# Editing a minibinder against a DUF7811 domain

The starting design is a 63-residue minibinder, modelled with its second strand lying along the edge of a DUF7811 domain-containing protein from Chlamydomonadales. All structures and binding effects here are computed, not measured.

Target sequence: MHRKQLVRPMPTWEEQSLCIGATFSVAATNGMDDTRRVSIEGFCQSVDYLFASVQDALESDLGGEVLMHERQIKSGLHEVLKLTVAVPFLFGVPPQLEVLNEAIRTGGGIVDRVRHVWLIQAGSGL

Starting design: MIEVEVTKEQSKKIAKVLPKERDDSEIIKKINEILGTDFKPPKPGSSDPGHYLVIQSETYYNQ

Predicted starting complex, target first:
Amino acid sequence: MHRKQLVRPMPTWEEQSLCIGATFSVAATNGMDDTRRVSIEGFCQSVDYLFASVQDALESDLGGEVLMHERQIKSGLHEVLKLTVAVPFLFGVPPQLEVLNEAIRTGGGIVDRVRHVWLIQAGSGL
Amino acid sequence: MIEVEVTKEQSKKIAKVLPKERDDSEIIKKINEILGTDFKPPKPGSSDPGHYLVIQSETYYNQ
């Protein structure tokens, strides 16, 4: 119970952006099967530092690549980094997703949430 | 498109079984077993292949 009693509601996305300065979103697939993806979202103080850390890990450790890179400046002069990356063994054994997460943290990223998505084709029982 | 939110536990089960299946019918069967649902497999020769399940799980890091 102790940890749950100490946990308070996270500030809203907007509130955290004003305090920390920048946000990021990293969308990843294994580059071959686009029916499964992960989205990693959070906060950082330097978009450039975070991007450099992720790019370095892709080149040196993960064998992946940046597919799309976008930077935006939103209200309050905070930056938003959006990356789409391919990581060949993202969901392998051992899963390279953990190496990607560590690269984000090494780049000063604070991960707020991770979303896993599967696209499954079903019949017309609708 | 049908959006389906799953628990973290269900997400882990999905991650273990789906990479091993290549047959759409077996994929739907396993999804139904994990989720307790009754989704229908794709029909052979169906002219309506655009019915996708968007199965998703979120984990918030508040620690």
């Amino acid at each position: 119970m102790h940890r749950k009693q100490l946990v308070r509601p996270m500030p809203t996305w907007e509130e955290q952006s004003l305090c920390i300065g920048a946000t990021f979103s990293v969308a990843a697939t294994n580059g071959m099967d686009d029916t499964r993806r992960v989205s990693i979202e959070g906060f950082c103080q330097s978009v450039d530092y975070l991007f450099a850390s992720v790019q370095d890990a892709l080149e040196s450790d993960l064998g992946g690549e940046v597919l799309m890179h976008e930077r935006q400046i939103k209200s309050g002069l905070h930056e938003v980094l959006k990356l789409t990356v391919a990581v060949p063994f993202l969901f392998g054994v051992p899963p390279q997703l953990e190496v990607l997460n560590e690269a984000i943290r090494t780049g000063g990223g604070i991960v707020d949430r991770v979303r896993h998505v599967w696209l499954i084709q079903a019949g017309s029982g609708l | 498109m049908i959006e389906v939110e799953v628990t973290k536990e269900q997400s882990k089960k999905i991650a273990k079984v789906l990479p091993k299946e290549r047959d759409d019918s077996e994929i739907i069967k396993k999804i139904n077993e994990i989720l307790g649902t009754d989704f229908k497999p794709p029909k052979p020769g169906s002219s309506d292949p655009g019915h996708y399940l968007v199965i998703q799980s979120e984990t918030y890091y508040n620690q």

Backbone hydrogen bonds pair binder H51, L53, I55, S57, T59 and Y61 with target A122, I120, W118, H116, V114 and D112, respectively. The binder's first helix covers target W118, its second meets I120 and A122, and its E58 forms a salt bridge with target R113. Edits always name binder residues.

## A15Q+L53F+E58A

How does this variant compare with the start? It comes out far behind in the prediction, with no reliable placement. E58A removes the charge that paired with target R113, and L53F adds bulk beside A122. Either could contribute, as could A15Q.

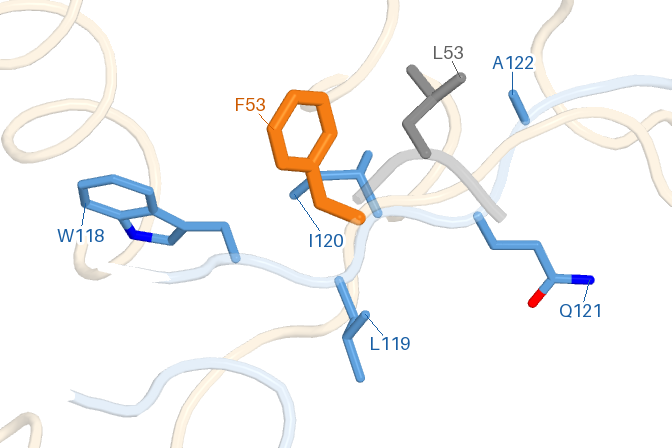
L53F near target I120 and A122, overlaid on the earlier pose, with the old side chain gray, the new one orange and target residues blue. Here and below, any dashes link polar atoms that lie close in one sampled model; the text follows the consensus of the predictions, so the two can differ.

## I55V+S57Y

What follows from these strand edits? They are expected to enhance affinity, and the variant becomes the working design. Both positions keep their backbone bonds, and V55 still rests against target W118. Binder I31 now reaches target I120, suggesting a snugger hydrophobic fit, though neither edit can be credited alone.

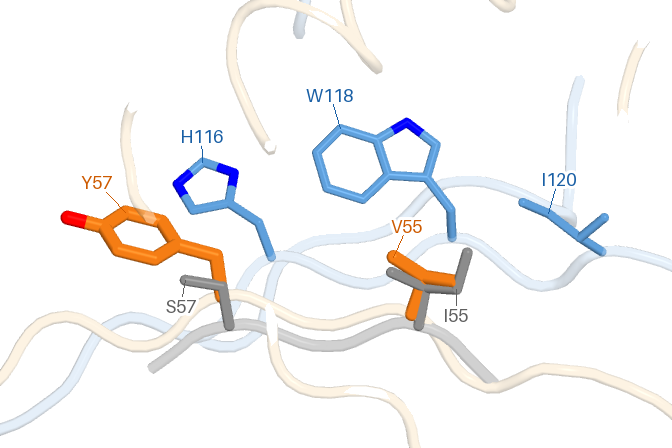
I55V and S57Y with target H116, W118 and I120.

## L53V+T59E

Does a smaller residue at 53, with an acid at 59, help? The variant comes out ahead in the prediction, and both edits carry forward. V53 gives up leucine's contact with target A122, but the backbone pairing holds. Binder I28 gains contact with target Q121, and H51 bonds to G123. Valine's preference for strands may help.

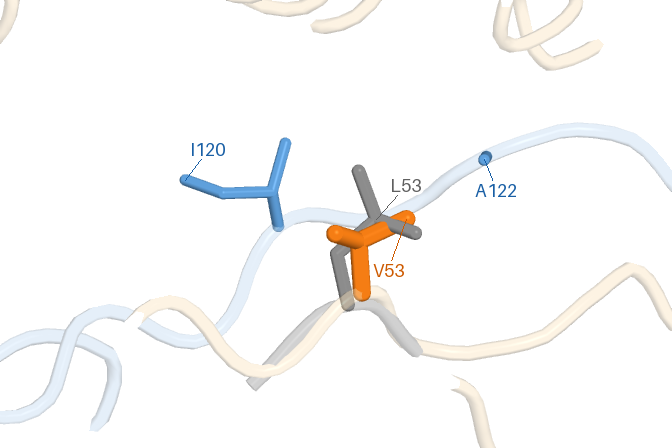
L53V with target I120 and A122.

## S11I+Y60R+Y61R

How do an isoleucine and two arginines fare? They are expected to reduce affinity sharply. I11 still touches target W118. R60 gains a salt bridge with target D112 but sits near the positive R113, while R61 loses tyrosine's contacts with R113 and V114. Repulsion may outweigh the new bridge.

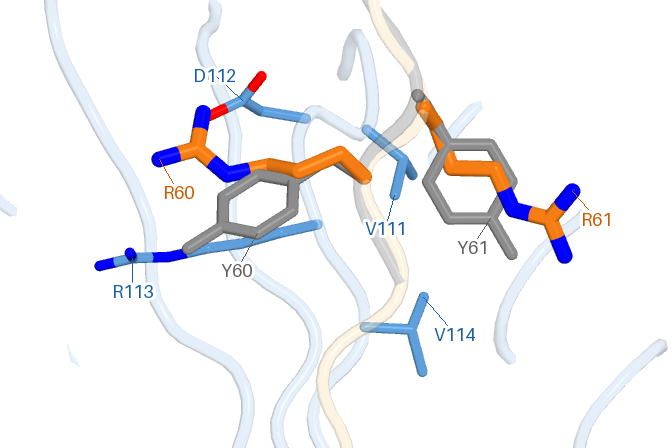
Y60R and Y61R with target V111, D112, R113 and V114.

## I28Q+E58Y

What happens when both edits are to neutral side chains? The prediction puts this variant far behind. Y58 hydrogen-bonds to target R115 but cannot replace glutamate's salt bridges with R113 and R115. Polar Q28 loses contact with target I120 and Q121. Both losses are plausible causes.

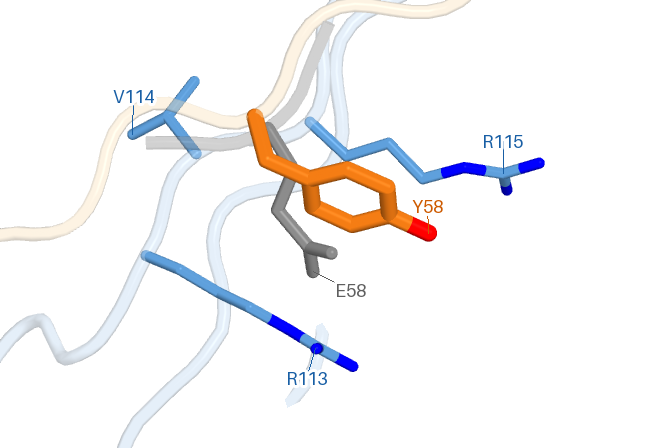
E58Y with target R113, V114 and R115.

## A15G+P41A+G50V

Do edits at the fringe of the interface matter? Together, these are expected to reduce affinity. All three positions only graze the target, yet binder I28 loses target I120 and Q121, and D48 loses its bond to S124. Changing glycine and proline content may shift the supporting helix and loop.

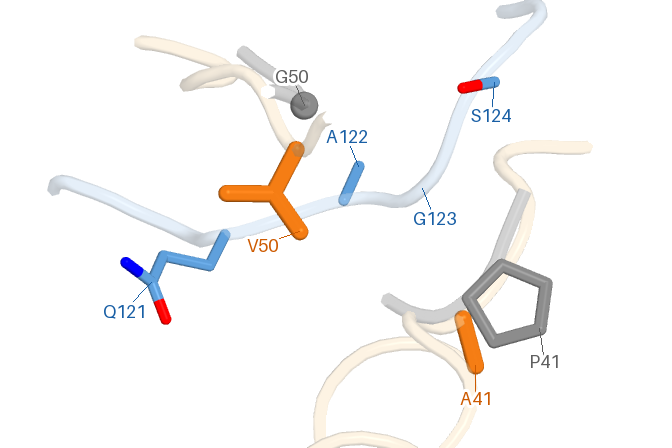
G50V and P41A with target Q121 through S124.

## Y52F+Y60W

Are these aromatic swaps interchangeable with the tyrosines? The variant falls far behind in the prediction. F52 trades target L119 and Q121 for I120 and A122, suggesting a shifted strand. W60 leaves target R113 and merely brushes V111, while binder E58 loses its salt bridge with R115.

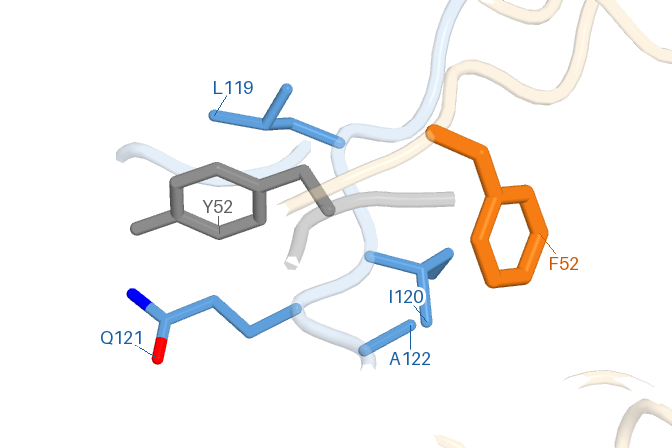
Y52F with target L119 through A122.

## H51N+Q56F+Y61L

What comes of editing both ends and the middle of the paired stretch? A large drop in affinity is expected, and the binder finds no dependable position. H51 had bonded to target A122 and G123, Q56 to R115, and Y61 had covered V111 through V114. The responsible edit cannot be identified.

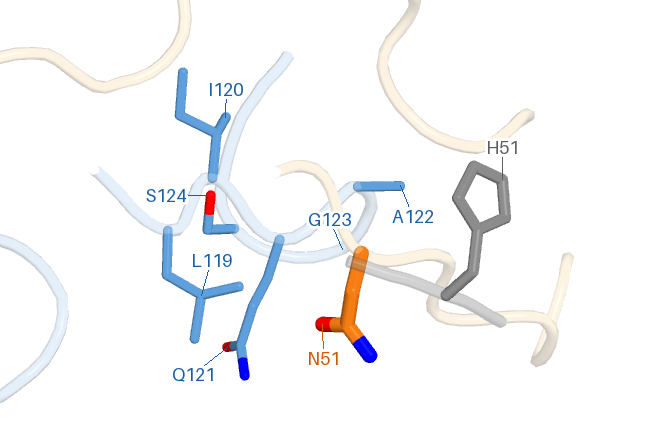
H51N with target L119 through S124.

## K40P+H51D+Y61P

How do two prolines and an aspartate compare? They come out ahead in the prediction, giving the next working design. P40 and D51 keep their backbone bonds to target G123 and A122, and both newly touch L126. D51 adds a bond involving Q121. P61 retains only its V111 contact. Better engagement of the target's tail may offset that loss.

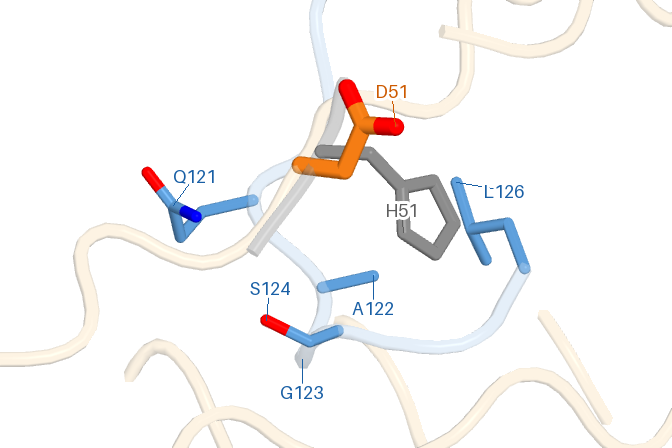
H51D with target Q121 through S124 and L126.

## G50H+V53M+Y57N

Can the interface take this combination? It is expected to reduce affinity greatly, and no trustworthy arrangement emerges. V53 had touched target L126, and Y57 had rested against H116. Methionine may fit poorly, asparagine offers less surface, and histidine restricts the loop more than glycine does.

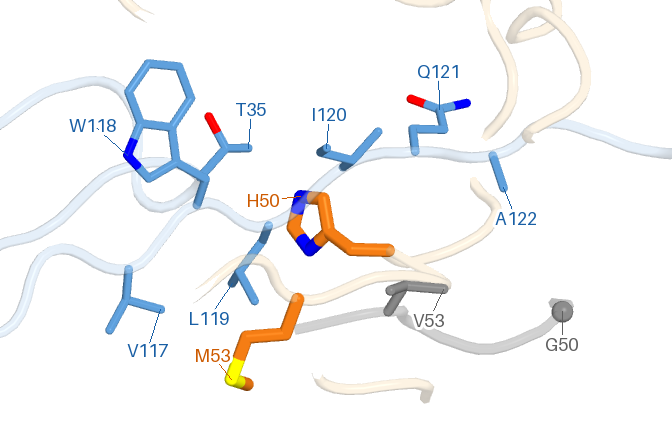
V53M and G50H with target T35 and V117 through A122.

## F39L+Q56H+Y57W

What does rearranging the ring side chains do? The variant lands far behind in the prediction. H56 gains target V117 and W57 reaches W118, but binder S11 loses W118. L39 and binder I2 both lose target L126, and D24 loses Q121. The new contacts apparently fail to compensate.

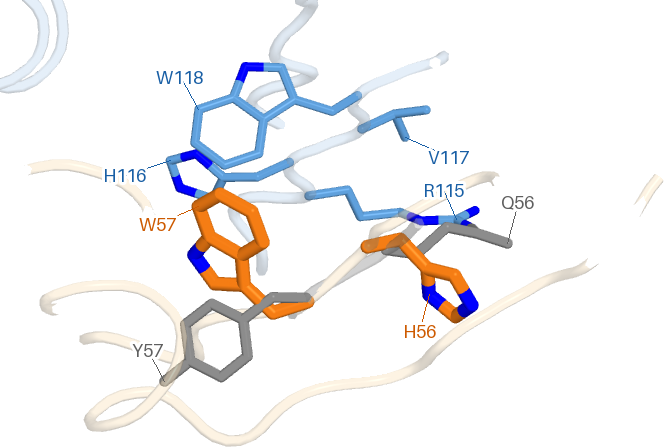
Y57W and Q56H with target R115 through W118.

## A15R+Y57Q+E58D

How does this more polar set perform? Expected affinity is much reduced. R15 touches target W118 but brings positive charge near R36. Q57 keeps its backbone bond to target H116 while losing the ring's contact. D58 preserves the R113 salt bridge, so keeping that bridge is evidently not enough.

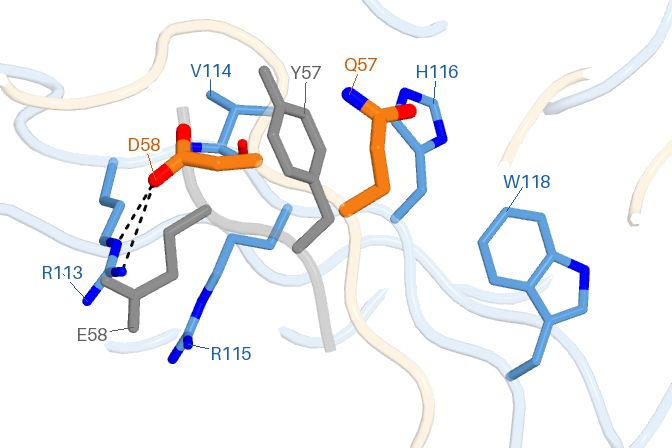
E58D and Y57Q with target R113 through H116 and W118.

## P40M+V53L+V55S

What if leucine returns at 53 alongside methionine and serine? The prediction places the variant far behind, in a different binding arrangement. M40 loses target L126, L53 loses its bond to I120, and S55 leaves W118 for D33. Removing a hydrophobic side chain from the strand's center may unsettle the pairing.

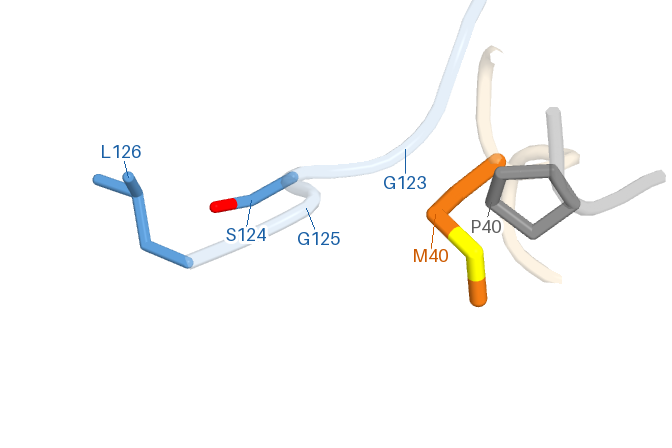
P40M with target G123 through L126.

## E5D+S46Y

Do these edits away from the interface register? The variant comes out about level in the prediction and is not kept. Neither position holds a lasting target contact before or after. Binder Y52 loses its hydrogen bond to target Q121, apparently at little cost.

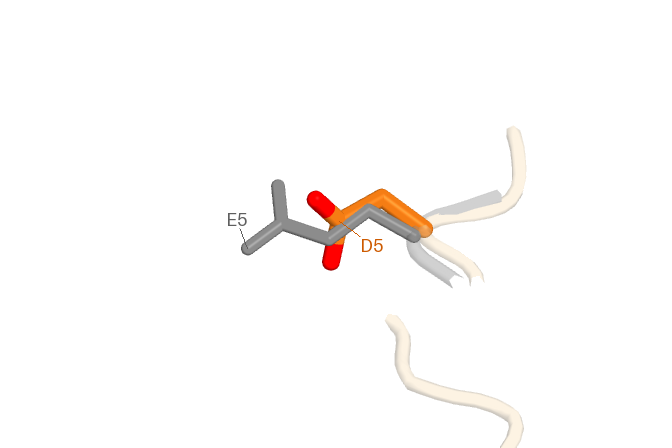
E5D, with no target residue near enough to draw.

## E5D+Y52L

Does position 52 need its ring? Expected affinity is essentially unchanged, and the working design stays. D5 remains away from the target. L52 keeps target L119 but loses I120 and Q121, while binder I28 regains Q121. Hydrophobic contact with L119 may be enough here.

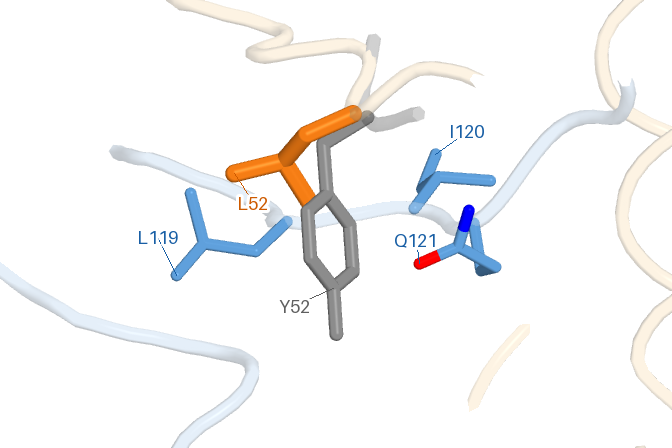
Y52L with target L119, I120 and Q121.

## Y52V+V55L+Q56F

What about three hydrophobic substitutions along the strand? The prediction is roughly a tie, so none carries forward. V52 keeps only target L119, L55 touches both W118 and I120, and F56 lies against R115. Binder Y57 loses its side-chain contact with target H116. Gains and losses may cancel.

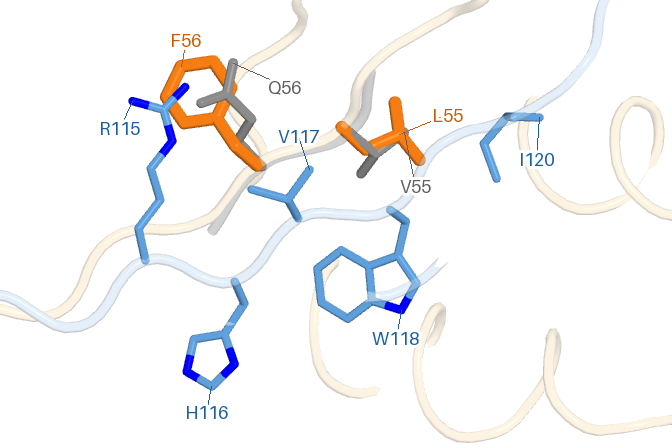
V55L and Q56F with target R115 through W118 and I120.

## The final design

The best design carries K40P+H51D+L53V+I55V+S57Y+T59E+Y61P. It comes out far ahead of the start in the prediction, with a confidently modelled interface.

Final design: MIEVEVTKEQSKKIAKVLPKERDDSEIIKKINEILGTDFPPPKPGSSDPGDYVVVQYEEYPNQ

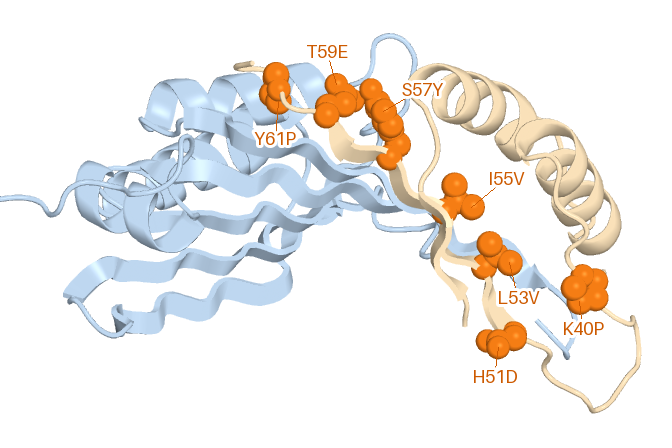
The final complex, with the target pale blue, the binder pale orange and side chains that differ from the start as orange spheres.

## What this target wants

The predictions favor a strand whose positions 51, 53, 55, 57 and 59 pair with the target's backbone from A122 to V114. Because edits came in groups, side-chain preferences are inferences.

Valine suits binder position 53, and valine or leucine suits 55, beside target W118. Position 52 tolerates tyrosine, leucine or valine against target L119. Binder Y57 and E59 meet target H116, E58 complements R113, and Y60 lies against that same arginine. Hydrophobic helix residues at 14, 18, 27, 28 and 31 cover target W118, I120 and A122. Binder F39, P40 and D51 gather around target L126, while P61 touches V111.

The predictions argue against larger residues at 53, polar ones at 28 or 55, replacing Y57 or E58, and placing arginine near target R36 or R113.